Editing a minibinder against a bacterial cofactor biosynthesis protein

The target is a bacterial dinitrogenase iron-molybdenum cofactor biosynthesis domain-containing protein, and the binder is an 85-residue miniprotein. All structures and binding effects described here are computed, not measured.

Target sequence: MPMRVAIPDWDGHVSPVLDNANRCLLIEIEDGSVIGRETVVLAEGSPSSRALQLVKLRVDVLICCTITHALEAAIASHGVRVIRHICGSVKEVIDAFTVGGMIPQGFIMPGCLRRHREWEPPPE

Starting binder: GVYDDNTAVLDVRGYNVHSYDFRRFMEHIRRFFGDNVTVTIRRVTRPGEEGPVWAVEIRDKNGKVLLAIFVASEEDAEVVKKLLQ

In silico complex, binder last:
Amino acid sequence: MPMRVAIPDWDGHVSPVLDNANRCLLIEIEDGSVIGRETVVLAEGSPSSRALQLVKLRVDVLICCTITHALEAAIASHGVRVIRHICGSVKEVIDAFTVGGMIPQGFIMPGCLRRHREWEPPPE
Amino acid sequence: GVYDDNTAVLDVRGYNVHSYDFRRFMEHIRRFFGDNVTVTIRRVTRPGEEGPVWAVEIRDKNGKVLLAIFVASEEDAEVVKKLLQ
Repeated sequence: MPMRVAIPDWDGHVSPVLDNANRCLLIEIEDGSVIGRETVVLAEGSPSSRALQLVKLRVDVLICCTITHALEAAIASHGVRVIRHICGSVKEVIDAFTVGGMIPQGFIMPGCLRRHREWEPPPE
Repeated sequence: GVYDDNTAVLDVRGYNVHSYDFRRFMEHIRRFFGDNVTVTIRRVTRPGEEGPVWAVEIRDKNGKVLLAIFVASEEDAEVVKKLLQ
């Protein structure tokens, strides 16, 4: 089954706050290749309502920058993997993630040491 | 934490606020929120911490904090506030 990945996209970059994002790019990845993509609208609403929108889109992985705890908890409760604190060009994030399913170290927030691990979320 | 579960938090206390990449990141945040927000600096005291924590808060027109950005010092907070305005 293809993996479905959602990335909130504003002006070609990962949106700074998912809770305020009004659109996502959805991609399907199979065997290291993007086999589908579309842009969808995210309607305003409660954390539970926004989480259900992602579930209805059959999202497996959400890549975002910042996200409120309430929204993150709602999304994760449906089995969606949330990868947060990723910034930068959506195109570049997709390219890096697609190749190995890796969390792109170079797209962790600016000024961090980006060559260390694939993932290191900042403290709450 | 200092903020409830409905406030997004970004901790940049480990970043060089004078770097080009940081400026671009803040500029992207500014454009994302547009002109319908206010940016303020708040000194926050957290239980169990020795010193103040500085936050740059982006608020909507109703006063809700949409994003709180933790910075290392008051000086850094002023840099970030200018970049967000």

The binder's first helix lays Phe25, His28, Ile29, Arg31, Phe32 and Phe33 against the target, mainly around Trp10, the loop holding Pro16 and Val17, and a patch including Cys87 and Met109. From the binder's strands, Ala8, Leu10 and Leu67 between them cover target Val17, Thr66 and Met109. Loop residues Asp5 and Tyr15 hydrogen-bond to the target's backbone. Each mutant is made from, and compared with, the best design so far, called the template.

1. Y15L replaces a binder loop tyrosine that hydrogen-bonds to the backbone of target Met109 and lies against Met109, Pro110 and Gly111. The edit is predicted to be neutral, and the template stays. Leucine touches only Met109, which suggests that the hydroxyl's bond adds little here.

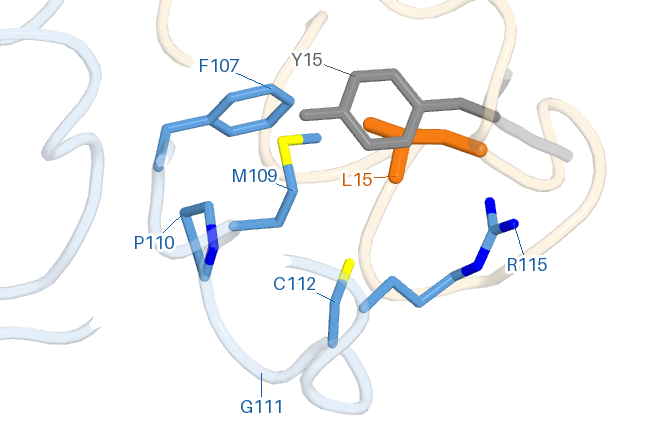
Y15L near target Met109, Pro110 and Gly111, with the old side chain gray, the new one orange and target residues blue. These views use one predicted model apiece and draw its polar contacts as dashes; a bond that most other predictions lack is treated as absent in the text.

2. N6V changes a loop residue that grazes target Pro47, Thr68 and Ala70, while F32D removes a helix ring resting on target Trp10, Ser15, Pro16 and Asn20. Together they are predicted to be strongly deleterious and are dropped. No reliable binding pose emerges. Pressing a carboxylate against tryptophan and proline is the likelier problem, although the edits are not separated.

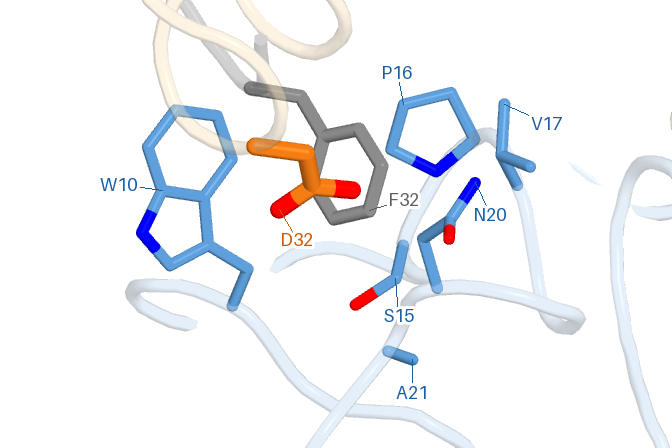
F32D with target Trp10, Ser15, Pro16 and Asn20.

3. I29P alters a helix residue that sits on target Pro16. The prediction is strongly deleterious, so isoleucine stays. Proline still meets Pro16, but binder Ala8, Leu10 and Phe25 lose target Val17, Thr66 and Cys65, respectively. Lacking a backbone NH, proline probably distorts the helix and unsettles the wider interface.

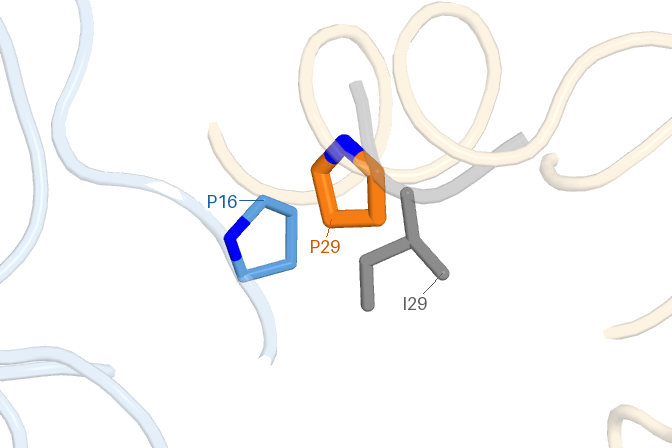
I29P beside target Pro16.

4. F25L replaces a helix ring touching target Cys65, Cys87, Met109 and Pro110, and L67V shortens a strand residue touching target Val17 and Thr66. This mutant is predicted to be strongly deleterious and is set aside. The binder shifts, its Leu25 keeping only Cys87 and its Val67 hardly reaching Val17. Both side chains stay hydrophobic, so lost bulk is a plausible cause.

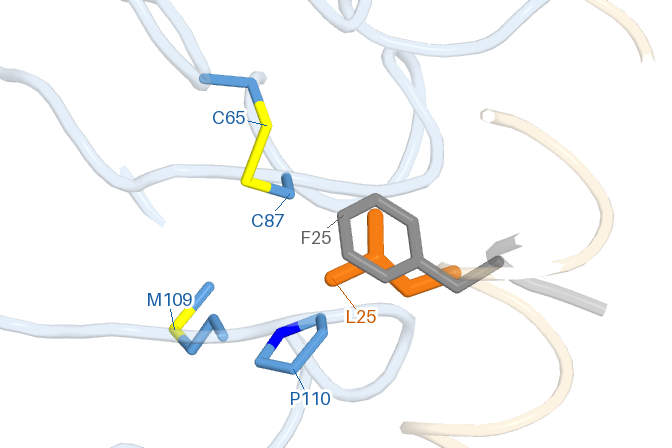
F25L with target Cys65, Cys87, Met109 and Pro110.

5. D5R reverses the charge of a loop residue that lies against target His69 and Ala70 and bonds to them backbone to backbone. The predicted effect is neutral, leaving the template unchanged. Arginine keeps those bonds and adds one to His69, while binder His28 gains one to the backbone of target Val14. The main chain seems to do the work at position 5.

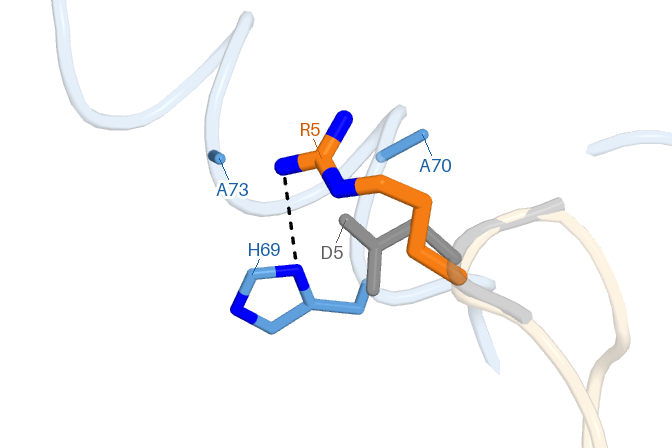
D5R near target His69 and Ala70.

6. T7Q lengthens a loop residue that just brushes target Thr68. It is predicted to be deleterious and is not kept. Glutamine makes the same faint contact, while binder Leu10 loses target Met109 and binder Tyr15 loses target Pro110. The branched threonine may help shape the loop, but its own contact does not explain the result.

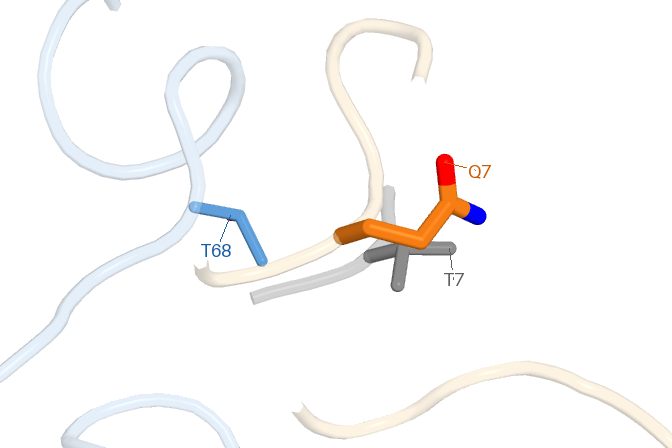
T7Q beside target Thr68.

7. Y15V and F25L shrink the binder's rings at target Met109 and Pro110, and D21G changes a helix residue with no lasting target contact. The combination is predicted to be deleterious, and the template stands. Val15 retains only Met109 and Leu25 only Cys87, although binder Leu10 and Val12 pick up target His85 and Met109. Thinner packing and a helix loosened by glycine could both contribute.

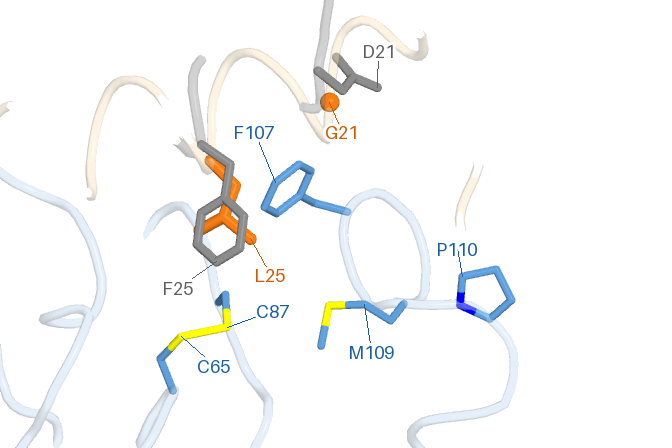
F25L and D21G with target Cys65, Cys87, Met109 and Pro110.

8. D21E, F25Y and H28F all fall in the helix, where Asp21 has no steady partner, Phe25 covers the target's Cys87 and Met109 patch, and His28 meets target Trp10, His13 and Pro16. Predicted to be beneficial, this mutant becomes the template. Glu21 reaches target Pro110, Tyr25 keeps Cys87 and Met109, and Phe28 retains histidine's partners. A less polar ring plausibly suits tryptophan and proline better, but the edits share the credit.

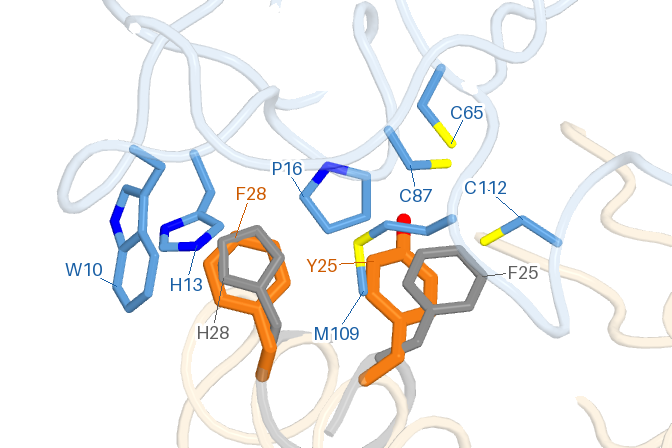
F25Y and H28F with target Trp10, His13, Pro16, Cys87 and Met109.

9. V12L enlarges a loop residue with no regular target contact, and F28H restores histidine in place of the ring on target Trp10, His13 and Pro16. The pair is predicted to be deleterious, so neither is retained. His28 touches only His13, and binder Arg31 loses Trp10. Since Leu12 still makes no steady contact, this supports a preference for phenylalanine at 28 without isolating it.

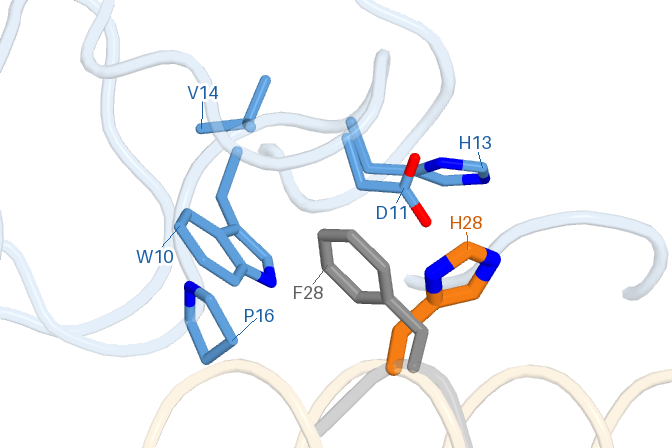
F28H with target Trp10, His13 and Pro16.

10. R13K changes a loop residue with no stable target partner, R31W replaces a helix arginine that leans on target Trp10 and forms a salt bridge with target Asp11, and L67M changes the leucine on target Val17 and Thr66. The outcome is predicted to be strongly deleterious, and the mutant is discarded. Its pose is too uncertain to interpret. Tryptophan cannot make the salt bridge and may crowd Trp10, though the other edits could also matter.

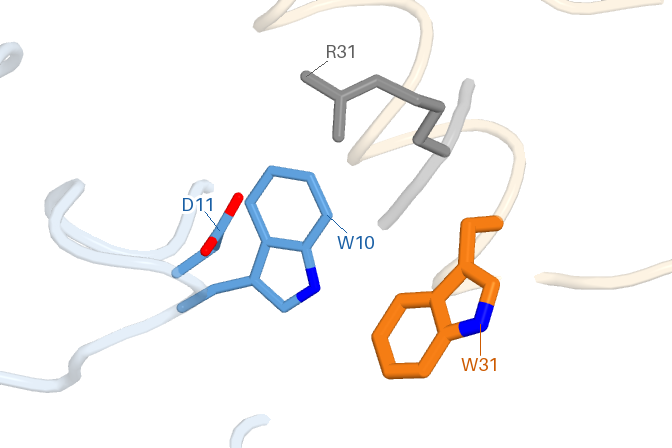
R31W near target Trp10 and Asp11.

11. T7S trims the loop residue grazing target Thr68, L10V shortens a strand residue on target Thr66, and L67R puts a charge in place of the leucine on target Val17 and Thr66. These edits are predicted to be strongly deleterious and go no further. In a shifted pose, Val10 meets target Met109, Arg67 hydrogen-bonds to Thr66 but leaves Val17, and binder Phe32 loses target Ser15 and Asn20. The polar bond probably cannot repay the lost hydrophobic packing.

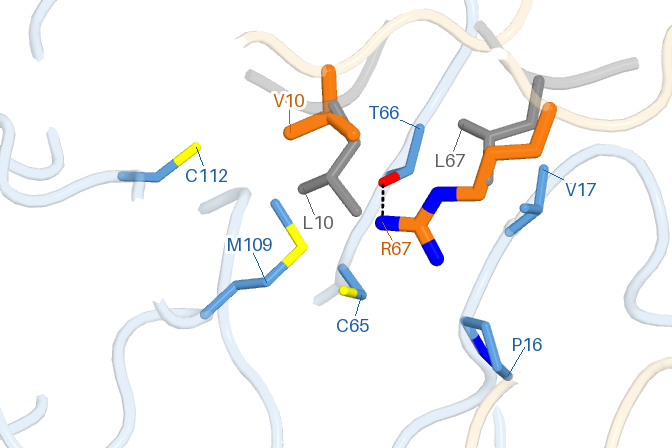
L67R and L10V with target Val17, Thr66 and Met109.

12. Y20P and R24N change helix residues that have no steady contact with the target. The pair is predicted to be beneficial and gives a new template. Neither new residue holds a contact, but the binder shifts: its Glu21 reaches target Leu113 and Arg117, its Phe22 reaches Leu113, and its Ala8 leaves target Val17. The benefit appears indirect, perhaps because proline, which fits better early in a helix than midway, changes how this one sits.

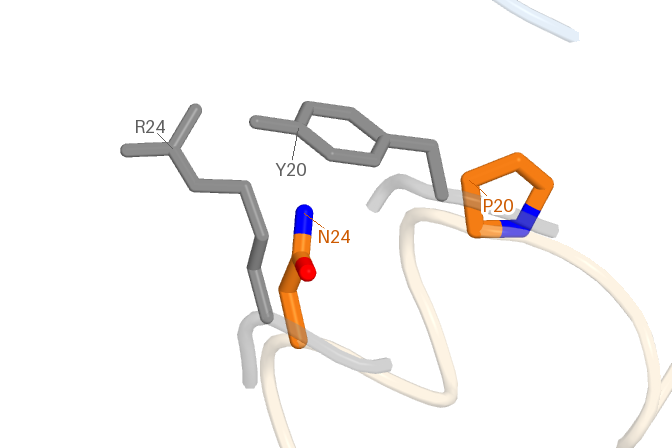
R24N and Y20P, with no target residue close enough to draw.

13. V9E changes a strand residue skimming target Thr66, and S73T a loop residue without a steady partner. With them, Y15L removes the tyrosine that now touches target Pro110 and Leu113 and bonds to the latter's backbone. The mutant is predicted to be neutral and is not adopted. Leu15 moves onto target Arg114, and binder Ala8 regains target Val17 while binder Glu21 loses target Arg117. Again, tyrosine's hydrogen bond looks dispensable.

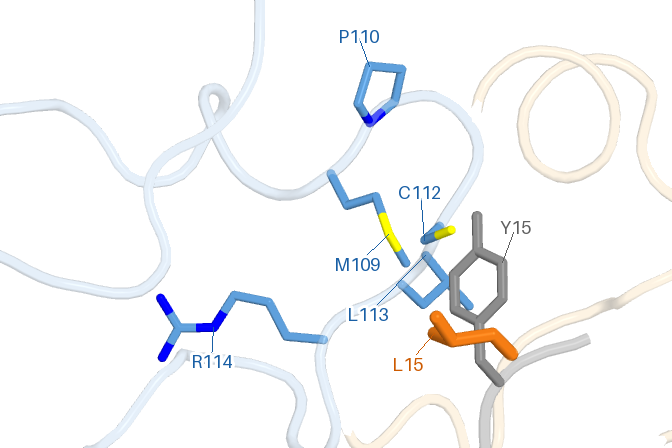
Y15L with target Pro110, Leu113 and Arg114.

14. D5E lengthens the loop residue at target His69 and Ala70, E21D shortens the glutamate on target Leu113 and Arg117, and F32A removes the ring on target Trp10, Ser15, Pro16 and Asn20. The predicted result is strongly deleterious, so the template is unchanged. As in mutant 2, which also lacks Phe32, no dependable pose is found. The missing ring is the common suspect, though shortening Glu21 may add to the damage.

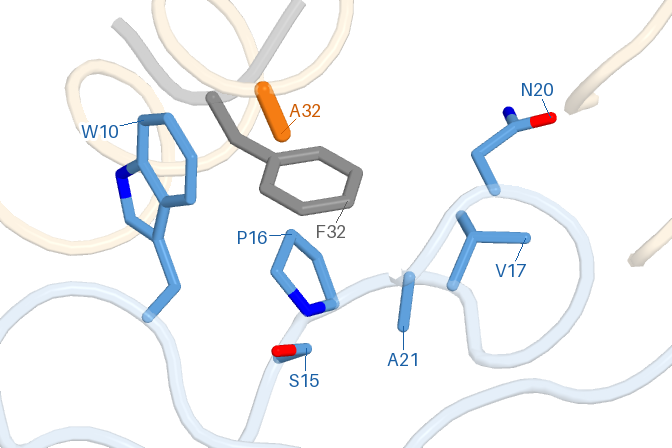
F32A with target Trp10, Ser15, Pro16 and Asn20.

15. V71T puts a hydroxyl on a strand residue that has no persistent target contact. This edit is predicted to be deleterious, and valine stays. Threonine also makes no steady contact, yet the pose moves: binder Tyr15 and Glu21 leave target Leu113, and Glu21 leaves target Arg117. The added polarity may disturb the binder's own packing.

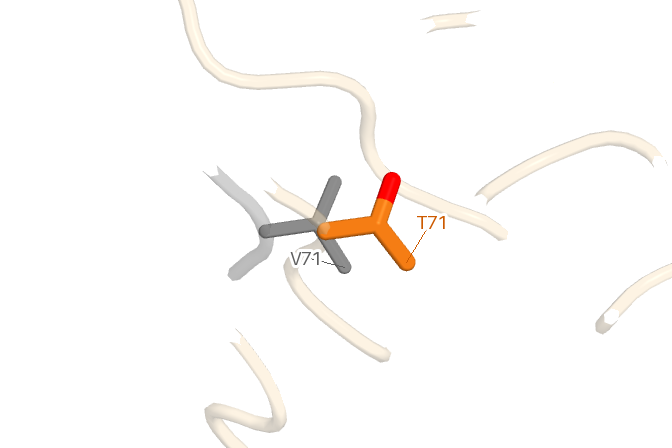
V71T, with no target residue close enough to draw.

16. Y25K replaces the helix ring on target Cys87, Met109 and Leu113, R31N shortens the arginine on target Trp10, and L66F enlarges a strand residue just reaching target Val17 and Asn20. Predicted to be strongly deleterious, the set is rejected. Lys25 keeps Cys87 and Met109 and Asn31 keeps Trp10, but the binder shifts and its residues 21, 22 and 25 all leave Leu113. A charge on this nonpolar patch is one likely cost.

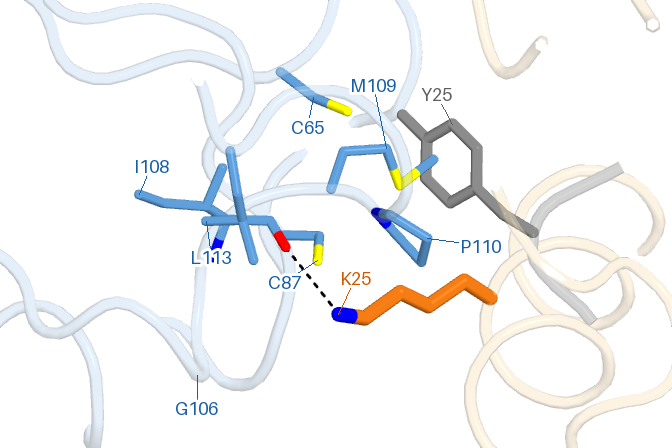
Y25K with target Cys87, Met109, Pro110 and Leu113.

17. E21N shortens and neutralizes the helix glutamate lying against target Leu113 and Arg117. The change is predicted to be deleterious, so glutamate remains. Asparagine touches target Pro110 instead, and in the altered pose binder Phe22 and Tyr25 also lose Leu113. Glutamate's length, helix preference and charge near an arginine may all help.

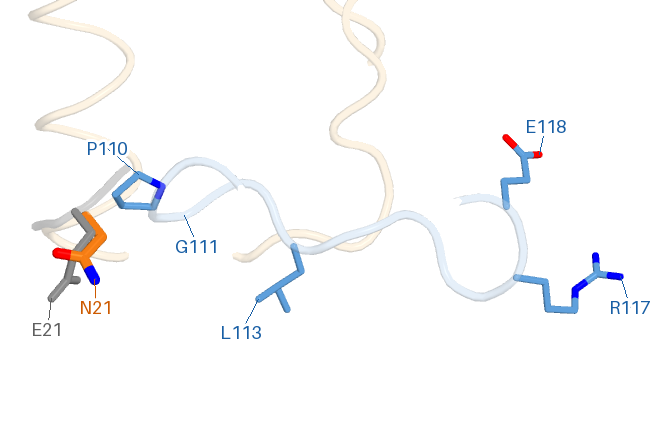
E21N with target Pro110, Leu113 and Arg117.

18. R13Q removes the charge from a loop residue with no steady target contact. It is predicted to be beneficial and is carried forward. Glutamine has no steady partner either, but binder Asn24 now hydrogen-bonds to the backbone of target Trp119, and binder Glu27 meets target Pro121, despite coming near the like-charged Glu124. Less repulsion from the target's nearby arginines is one possibility, but the contacts do not establish a cause.

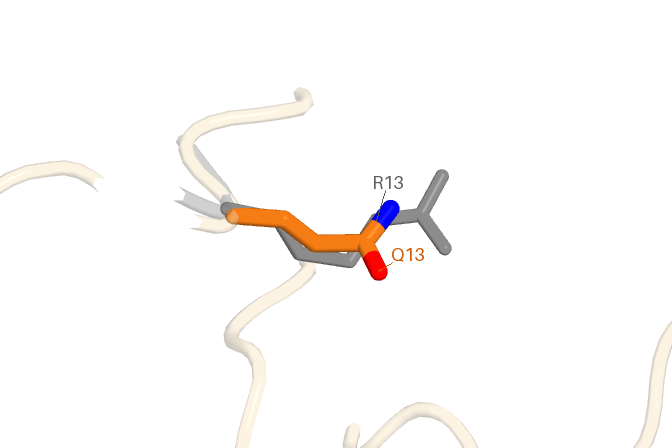
R13Q, with no target residue close enough to draw.

Mutant 18 is the best design overall. It carries R13Q, Y20P, D21E, R24N, F25Y and H28F, and is predicted to bind far better than the starting design, with a confidently modelled interface.

Final binder: GVYDDNTAVLDVQGYNVHSPEFRNYMEFIRRFFGDNVTVTIRRVTRPGEEGPVWAVEIRDKNGKVLLAIFVASEEDAEVVKKLLQ

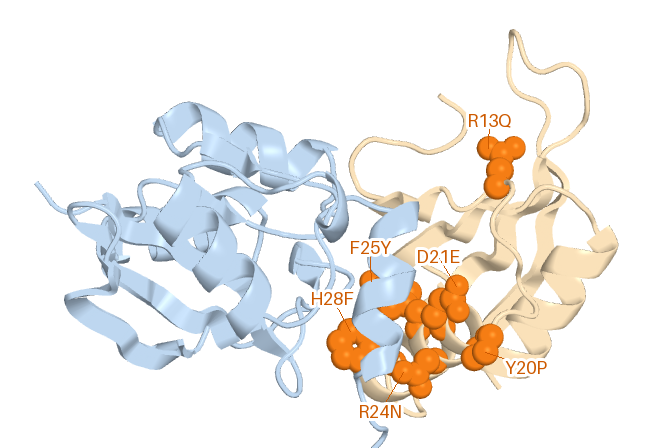
The final complex, with the target pale blue, the binder pale orange and side chains that differ from the start as orange spheres.

Against this target, the predictions favor a helix with a broad aromatic face. Binder Phe28 and Phe32 cover target Trp10 and Pro16, supported by Ile29 on Pro16 and Phe33 on target Val17 and Asn20, while Tyr25 covers target Met109, Leu113 and His116. Beside the helix, full-sized hydrophobic residues are favored, with Leu10 on target Thr66 and Met109 and Leu67 on Val17. Much of this evidence comes from combined edits, so individual contributions remain uncertain.

Around that core, the predictions favor glutamate at binder position 21, against target Leu113, Arg114 and Arg117. In the final model, binder Asn24 bonds to the backbone of target His116 and Trp119, and binder Arg30 and Arg31 form salt bridges with target Glu124. Position 5 binds through its backbone and accepts either charge, and position 15 accepts leucine as well as tyrosine. Residues with little or no contact also count, with Thr7, Gln13, Val71 and the pairing of Pro20 with Asn24 preferred over the alternatives tried.

The predictions argue against small or charged replacements for the rings at 25 and 32, proline at 29, asparagine at 21, and giving up hydrophobic packing on target Val17 for a hydrogen bond.